Designing a minibinder against a hemerythrin domain protein

The binder covers a mostly helical patch on the hemerythrin HHE cation binding domain protein from Eggerthellaceae. Two stretches of the target chain form this surface, where hydrophobic side chains lie alongside polar and positively charged ones.

Target sequence: MAVNLDEFENLPDTAGMDIIDAMLAEHDRILEEADDFERMCLALMTTDAFDLASYLRKVRFIRAYADASHHKKEEDVLYSYMVANLGRIAENLIQHGMLVEHDAGRMATSKIEQAAQDYAVDPTDEHKLELLSWSMEYVHLIRRHVQKENDVVYPFARRSLSAEVLADLSSQANAYDPQG

Starting binder sequence: LEEEIERVRAMSPAELRRYALEEFGLDISEAPPEVAEKLYSYLQSEIEAKVRGDEGLEEFFRGAILRVYNKWKAQ

In silico complex, binder last:
């Protein structure tokens, strides 16, 4: 079943793009969302502004776009090829680095969801702290993660993969169905 | 280049421990087996990145080595 992204605006159109260029464009959109999420956290901290639906919308963006559309495509197409073909260094970079961070992002997202629901029901200072803490943990995690991919992982992929391989991976990414 | 990478991949634990001490000032001789295996693997990847001339990848693995070492020492 296809992932539904209709509620999110300004998603990049990556049709026909090279896989790495497409991933970079998707990263820009993910970072915009992280910036907006930080502004929401600041508003809660400084003005007590809170809206559960807004936090759950961030959770849906992370799960539907950042994870199911972006990270799963990255994992299933680009990263799987690199791990199979580029030796121990790729295994350490990806399986023991980037994929661990993808899982850390998934865990942080679940904590945000729970903390937002807890705060909505019982708005104590302790629940507020938990919500702000997990939210900003995700924001910092995704920023550092994206920076490593942009500055280290993707350049390594471009230097290590032939133009023919990159074209093939780009075709697979353009046909990628996050639901299988 | 391929021959040099093959030599790096064949480095012994003793050679990797010496490299860690000389390059990073880190004594890993008493690291528990699970920690040591992780450090050896990251050290090999850092050296391979250096041989490839990939500064970004080299810095990535330098960071990974330090994080594993510091986590072990904090316990």
């Amino acid at each position: 079943m296809a992932v539904n992204l209709d509620e999110f605006e300004n998603l990049p159109d990556t049709a026909g793009m090279d896989i790495i260029d497409a991933m970079l464009a998707e990263h820009d959109r993910i970072l915009e969302e992280a910036d907006d999420f930080e502004r929401m956290c600041l508003a809660l901290m400084t003005t007590d502004a809170f809206d559960l639906a807004s936090y759950l919308r961030k959770v849906r963006f992370i799960r539907a776009y950042a994870d199911a559309s972006h990270h799963k495509k990255e994992e299933d197409v680009l990263y799987s090829y690199m791990v199979a073909n580029l030796g121990r260094i790729a295994e350490n970079l990806i399986q023991h680095g980037m994929l661990v961070e993808h899982d850390a992002g998934r865990m942080a997202t679940s904590k945000i969801e729970q903390a937002a629901q807890d705060y909505a029901v019982d708005p104590t200072d302790e629940h507020k702290l938990e919500l702000l803490s997990w939210s900003m943990e995700y924001v910092h995690l995704i920023r550092r993660h994206v920076q490593k991919e942009n500055d280290v992982v993707y350049p390594f992929a471009r230097r290590s993969l032939s133009a023919e391989v990159l074209a093939d991976l780009s075709s697979q990414a353009n046909a990628y169905d996050p639901q299988g | 280049l391929e021959e040099e990478i093959e030599r790096v991949r064949a480095m012994s634990p003793a050679e990797l421990r010496r490299y860690a001490l000389e390059e990073f000032g880190l004594d890993i001789s008493e690291a528990p087996p699970e920690v040591a295996e992780k450090l050896y693997s990251y050290l090999q990847s850092e050296i391979e990145a250096k041989v490839r001339g990939d500064e970004g990848l080299e810095e990535f693995f330098r960071g990974a080595i330090l994080r594993v070492y510091n986590k072990w020492k904090a316990q």

All structures and effects on binding described here come from computed models of the complex, not from measurement.

The 75-residue binder meets the patch with its third and fourth helices and the loop between them. Its Leu57, Phe60 and Phe61 gather around the target's Leu93, and its Ser41 and Ser45 hydrogen-bond to the target's Asn92. Throughout, residues numbered above 75 belong to the target, and the others named belong to the binder. Each round edits the current lead, which at first is the starting design.

Round 1 changes glutamate 48 to glutamine and aspartate 54 to threonine. Glu48, in the third helix, rests against the target's Ile89, and Asp54, in the loop, forms a salt bridge with Arg159. Predicted affinity falls sharply, and the binder has no reliable placement. Losing negative charge beside a basic patch is a plausible cause.

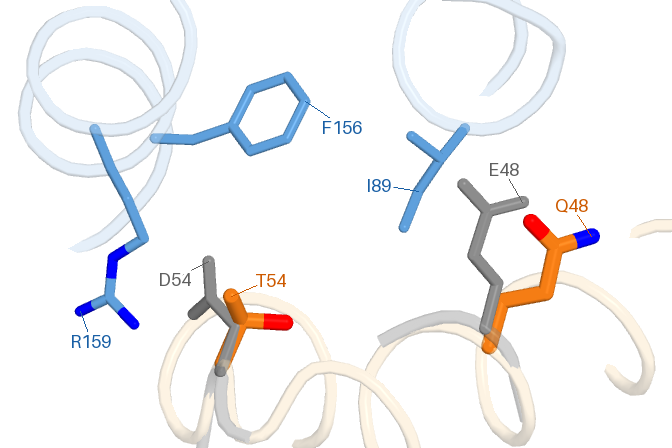
Aspartate 54 to threonine and glutamate 48 to glutamine, with old side chains in gray, new ones in orange, and target Ile89, Phe156 and Arg159 in blue. Dashes in these pictures mark polar contacts in a single prediction; a bond that most other predictions lack is treated as absent in the text.

Round 2 combines glutamate 48 to aspartate, aspartate 54 to proline, leucine 57 to methionine and phenylalanine 60 to histidine. In the fourth helix, Leu57 touches the target's Ile89, Leu93, Val152 and Phe156, while Phe60 touches Leu93, Met98 and Lys148. The variant comes out far behind in the prediction, with its docking uncertain. It probably suffers from losing the salt bridge while putting a polar ring against hydrophobic residues.

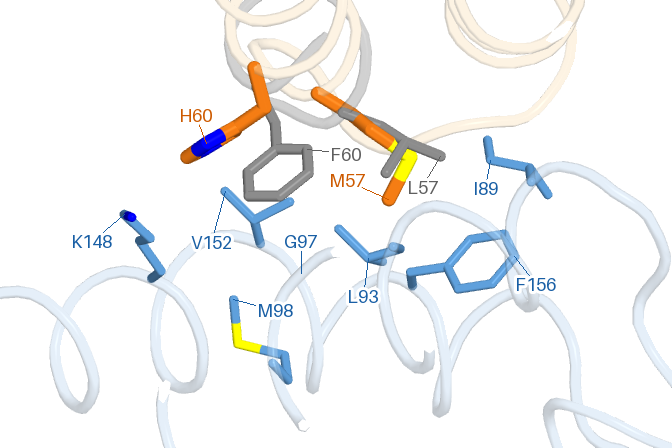
Leucine 57 to methionine and phenylalanine 60 to histidine, with target Ile89, Leu93, Met98, Lys148, Val152 and Phe156.

In round 3, the edits are tyrosine 42 to leucine and glycine 56 to glutamate. Tyr42 lies against the target's Asn92, and Gly56 grazes Val152. The pair is predicted to weaken binding greatly. No dependable complex emerges, so either the lost ring or the new charge near Val152 could be responsible.

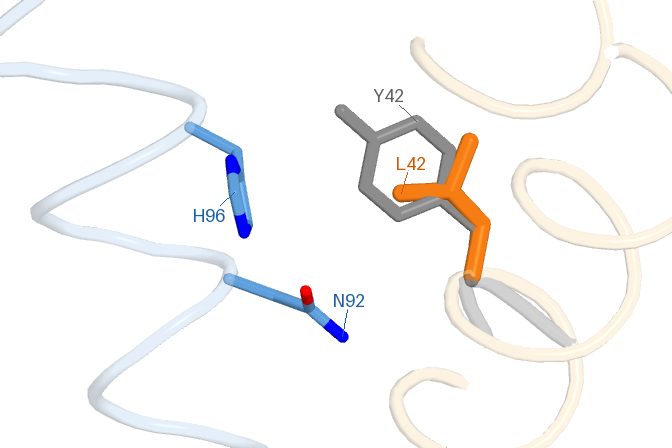
Tyrosine 42 to leucine, overlaid on the earlier pose, with target Asn92 and His96.

Round 4 takes serine 45 to alanine and glutamate 48 to aspartate. Both original residues touch the target's Ile89, and Ser45 also bonds to Asn92. Predicted affinity drops steeply, leaving the binding mode unresolved. Alanine lacks the hydroxyl and aspartate has a shorter reach, and either may matter.

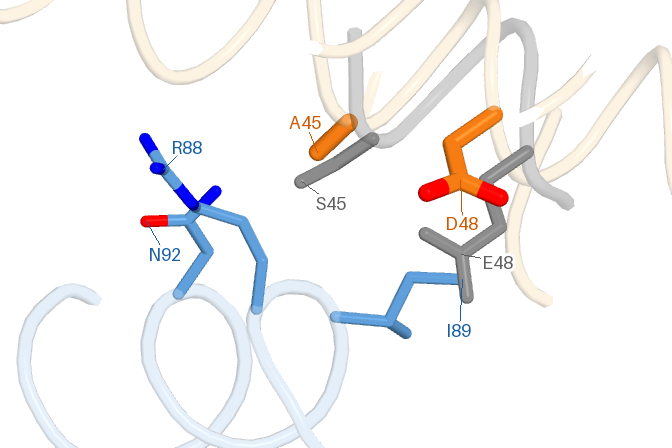
Serine 45 to alanine and glutamate 48 to aspartate, with target Arg88, Ile89 and Asn92.

Round 5 pairs serine 41 to aspartate with glutamate 48 to lysine. Ser41 makes backbone and side-chain hydrogen bonds with the target's Asn92, while Glu48 meets Ile89. The prediction puts this variant far behind and cannot place it with confidence. Aspartate may fit poorly against Asn92, or the target's basic residues may repel the lysine.

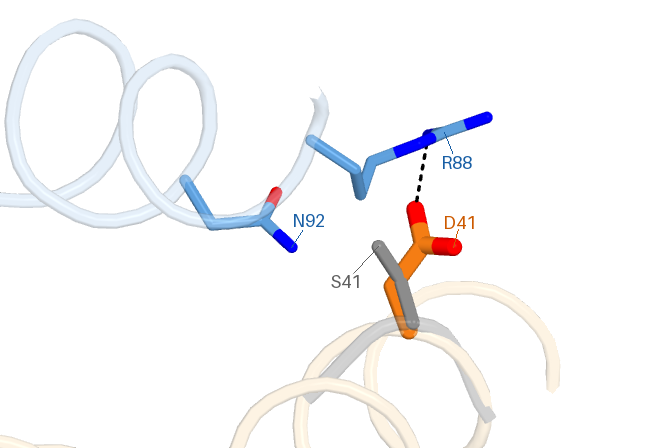
Serine 41 to aspartate, with target Arg88 and Asn92.

Round 6 makes one edit, alanine 64 to leucine, at a fourth-helix position with no consistent target contact. Predicted affinity rises sharply, and the variant becomes the current lead. Leu64 only brushes the target's His96. The larger side chain may extend the helix's hydrophobic face, though so light a contact does not fully explain the gain.

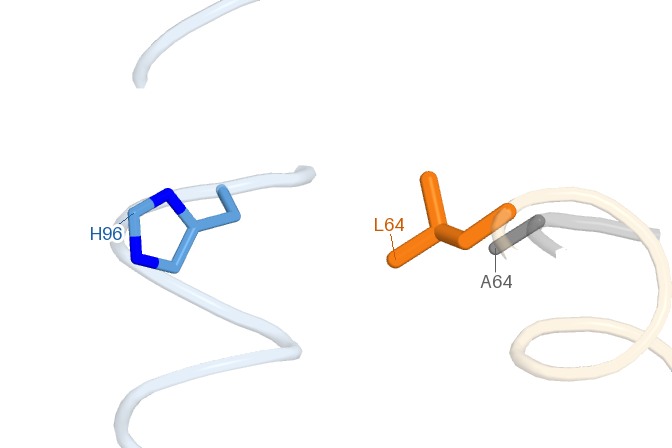
Alanine 64 to leucine, with target His96.

Round 7 changes serine 41 to threonine and phenylalanine 60 to isoleucine, altering a hydrogen-bond partner of the target's Asn92 and the ring against Leu93 and Met98. Binding is predicted to weaken greatly, and no trustworthy arrangement is found. Both replacements branch close to the backbone, which may suit these helical sites poorly.

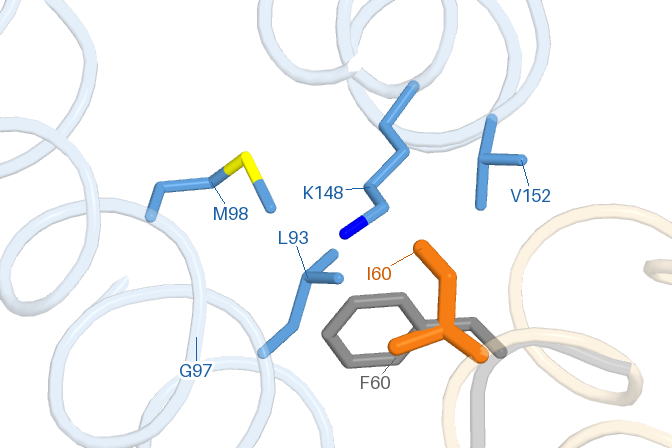
Phenylalanine 60 to isoleucine, overlaid on the earlier pose, with target Leu93, Gly97, Met98, Lys148 and Val152.

Round 8 tries serine 45 to valine and leucine 64 to serine. Ser45 bonds to the target's Asn92, and Leu64 skims His96. The result comes out far behind in the prediction. Val45 touches Arg88, Ile89 and Asn92 without the hydrogen bond, and Ser64 makes no lasting contact. Ser41 also loses its backbone bond to Asn92, and Phe60 replaces Leu57 against Val152. Weaker polar anchoring and the loss of Leu64 probably both contribute.

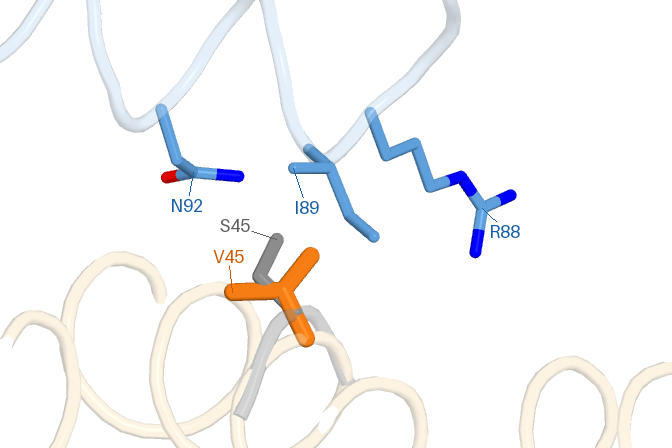
Serine 45 to valine, with target Arg88, Ile89 and Asn92.

Round 9 brings tyrosine 42 to leucine, aspartate 54 to isoleucine, glycine 56 to proline and asparagine 70 to arginine. In the current lead, Tyr42 touches the target's Asn92 and His96, Asp54 pairs with Arg159, Gly56 grazes Val152, and Asn70 has no regular partner. Predicted affinity falls. Leu42 keeps only Asn92, Ile54 leans on Arg159, Pro56 brushes Asp151 and Val152, and Arg70 stays unengaged. New contacts elsewhere, including Lys38 with His96, apparently do not make up for the lost salt bridge and ring.

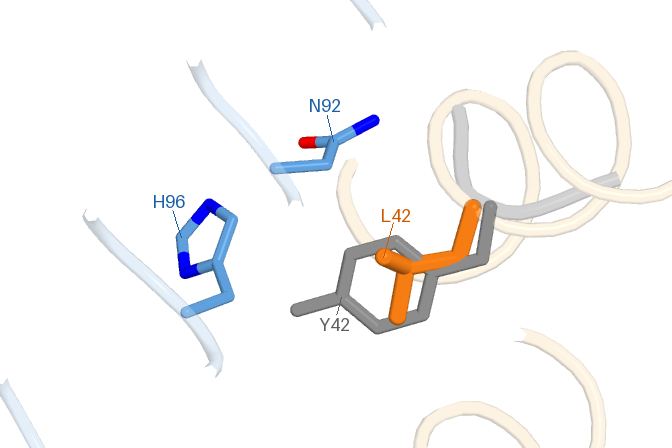
Tyrosine 42 to leucine, with target Asn92 and His96.

Round 10 takes serine 41 to alanine and aspartate 54 to asparagine, editing the partners of the target's Asn92 and Arg159. Predicted affinity falls a long way, and the binder's position becomes uncertain. Removing a hydroxyl and a charge together likely loosens both polar attachments.

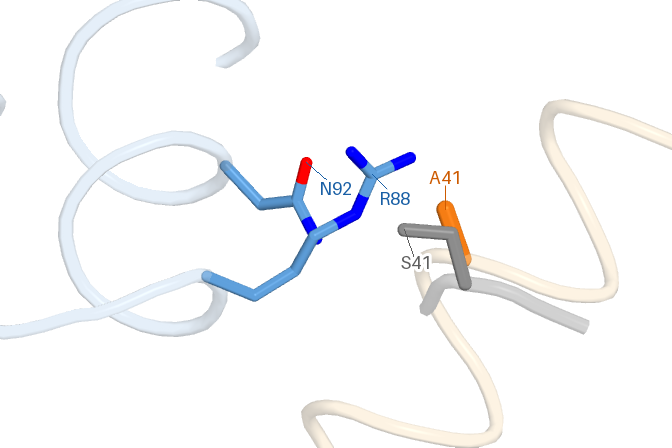
Serine 41 to alanine, with target Arg88 and Asn92.

Round 11 changes tyrosine 40 to glutamate in the third helix and glutamate 55 to arginine in the fourth. Neither original residue consistently touches the target. The pair is predicted to strengthen binding, and both edits join Leu64 in the current lead. The new residues also stay off the target, so contacts do not explain the gain.

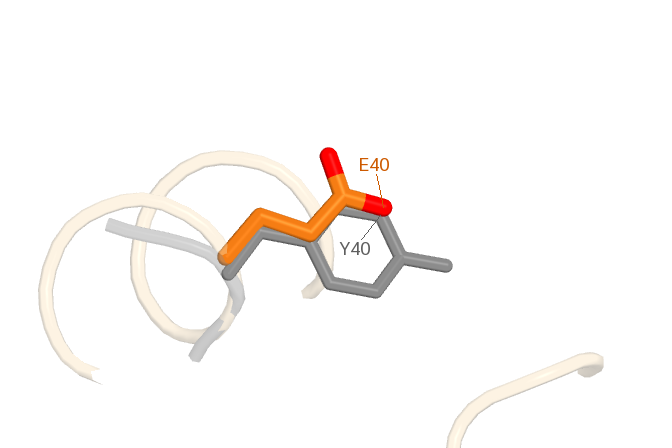
Tyrosine 40 to glutamate, with no target residue near enough to draw.

Round 12 makes one edit, phenylalanine 61 to glycine, where the ring sits against the target's Ile89, Asn92 and Leu93. The variant lands far behind in the prediction. Gly61 keeps none of those contacts, although Tyr42 gains a hydrogen bond to His96 and Leu64 reaches Asn92. Glycine probably leaves a hole in the interface and may also loosen the helix.

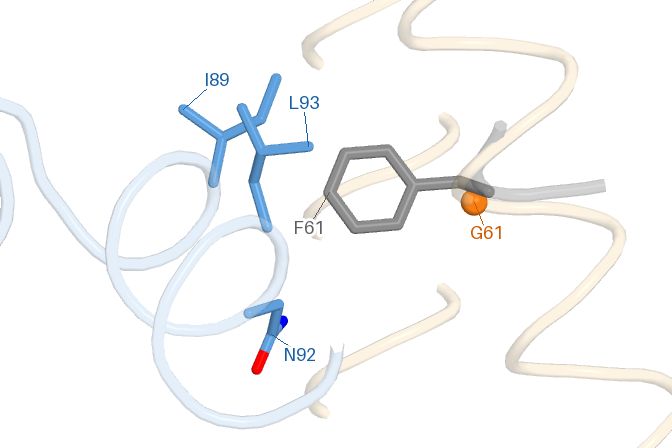
Phenylalanine 61 to glycine, with target Ile89, Asn92 and Leu93.

Round 13 combines serine 45 to glutamine with glutamate 48 to alanine. Both old residues meet the target's Ile89, with Ser45 also bonded to Asn92. Predicted affinity falls heavily, and the model gives no reliable contacts. Glutamine may be too long to reproduce serine's bond, while alanine offers Ile89 less surface.

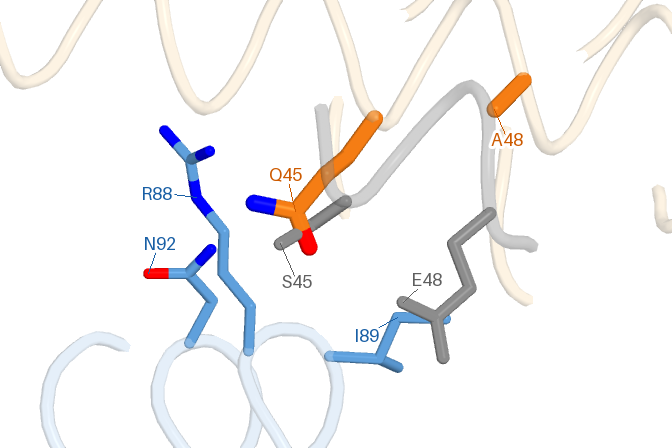
Serine 45 to glutamine and glutamate 48 to alanine, with target Arg88, Ile89 and Asn92.

In round 14, the edits are arginine 9 to glutamine and serine 45 to leucine. Arg9, in the first helix, lightly touches the target's Leu86 and Gly87, and Ser45 contacts Ile89 and Asn92. The edits are predicted to weaken binding severely, with no convincing docking. Leucine cannot supply serine's side-chain hydrogen bond and may crowd the site.

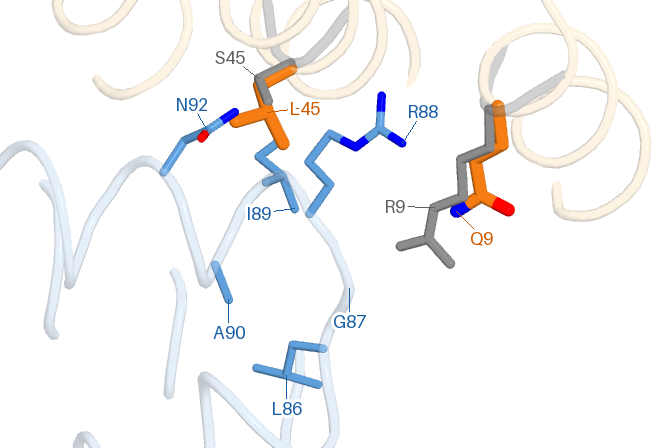
Serine 45 to leucine and arginine 9 to glutamine, overlaid on the earlier pose, with target Leu86, Gly87, Ile89 and Asn92.

Round 15 tries alanine 49 to methionine and phenylalanine 60 to isoleucine. Ala49 just reaches the target's Ile89, and Phe60 covers Leu93 and Met98. This design comes out far behind in the prediction. Met49 presses on Ile89, while Ile60 touches Leu93, Lys148 and Val152 but not Met98. Despite new contacts around His96, Ser45 and Leu57 lose Ile89, and Ser41 loses its backbone bond to Asn92. Methionine may displace its neighbours, or the missing ring may shift the binder.

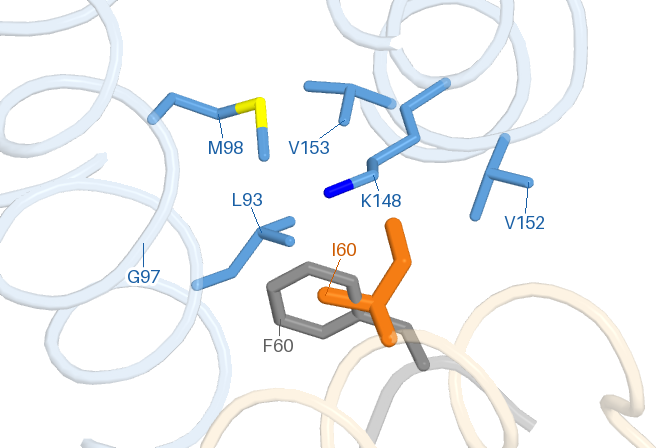
Phenylalanine 60 to isoleucine, with target Leu93, Gly97, Met98, Lys148, Val152 and Val153.

Round 16 brings glutamate 46 to arginine, glutamate 59 to aspartate, phenylalanine 61 to methionine and glycine 63 to asparagine. Only Phe61 steadily touches the target, at Ile89, Asn92 and Leu93. Predicted affinity rises, and all four edits enter the current lead. Met61 keeps the same partners, Leu64 now rests on Asn92, and the other new residues stay off the target. Flexible methionine may fit more comfortably, but no single edit can be credited.

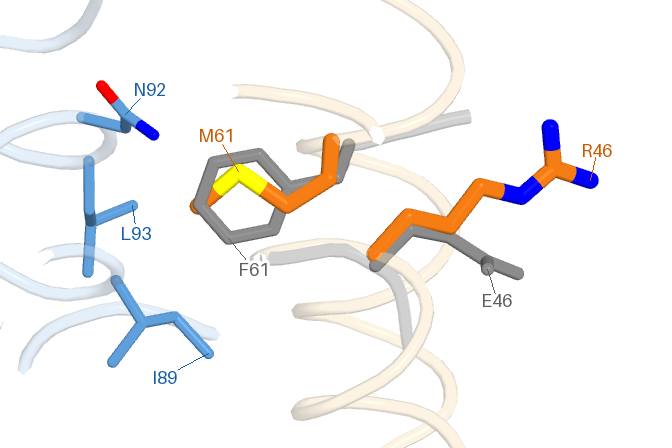
Phenylalanine 61 to methionine and glutamate 46 to arginine, with target Ile89, Asn92 and Leu93.

Round 17 changes serine 41 to phenylalanine, tyrosine 42 to tryptophan, glutamate 48 to serine and phenylalanine 60 to tyrosine. Ser41 bonds to the target's Asn92, Tyr42 touches Asn92 and His96, Glu48 meets Ile89, and Phe60 contacts Leu93, Gly97, Met98 and Lys148. Predicted affinity falls sharply, and the complex cannot be modelled reliably. Extra bulk and a missing hydroxyl beside Asn92 are likely contributors.

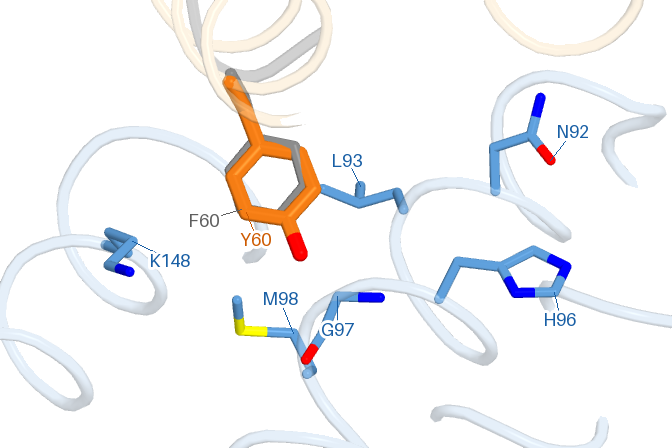
Phenylalanine 60 to tyrosine, overlaid on the earlier pose, with target Asn92, Leu93, His96, Gly97, Met98 and Lys148.

The best design overall is the one from round 16, which comes out far ahead of the start in the prediction and has a confidently modelled interface. It carries Glu40, Arg46, Arg55, Asp59, Met61, Asn63 and Leu64.

Final binder sequence: LEEEIERVRAMSPAELRRYALEEFGLDISEAPPEVAEKLESYLQSRIEAKVRGDRGLEDFMRNLILRVYNKWKAQ

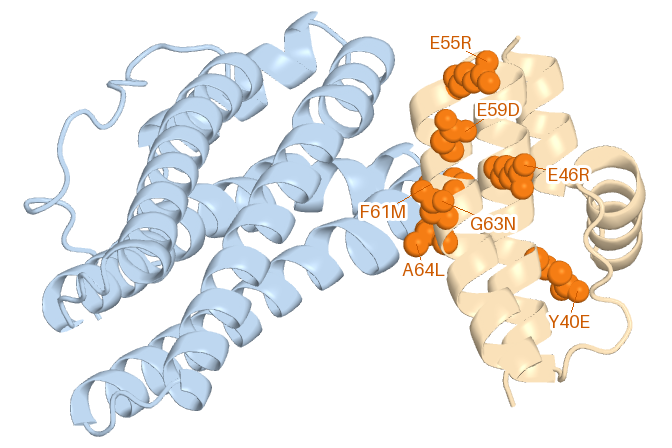
The whole final complex, with the target in pale blue, the binder in pale orange, and side chains that differ from the start as orange spheres.

The predictions favor a binder that covers the target's Ile89, Leu93 and their neighbours with sizeable hydrophobic side chains: leucine at 57, phenylalanine at 60, and methionine or phenylalanine at 61, with leucine at 64 beside Asn92. Single edits give the clearest evidence, favoring leucine over alanine at 64 and phenylalanine over glycine at 61. Around this core, the favored design keeps small hydroxyl-bearing serines at 41 and 45 for the target's Asn92, Tyr42 against Asn92 and His96, Glu48 against Ile89, Arg52 against Phe156, and negatively charged Asp54 opposite Arg159.

The predictions argue against emptying position 61, replacing either serine or Phe60, and neutralizing Asp54. The serines, Phe60 and Asp54 are only ever edited in combinations, so their individual weights remain uncertain. There appears to be more room for gains at the rim of the interface and away from it, provided the central packing and polar bonds stay in place.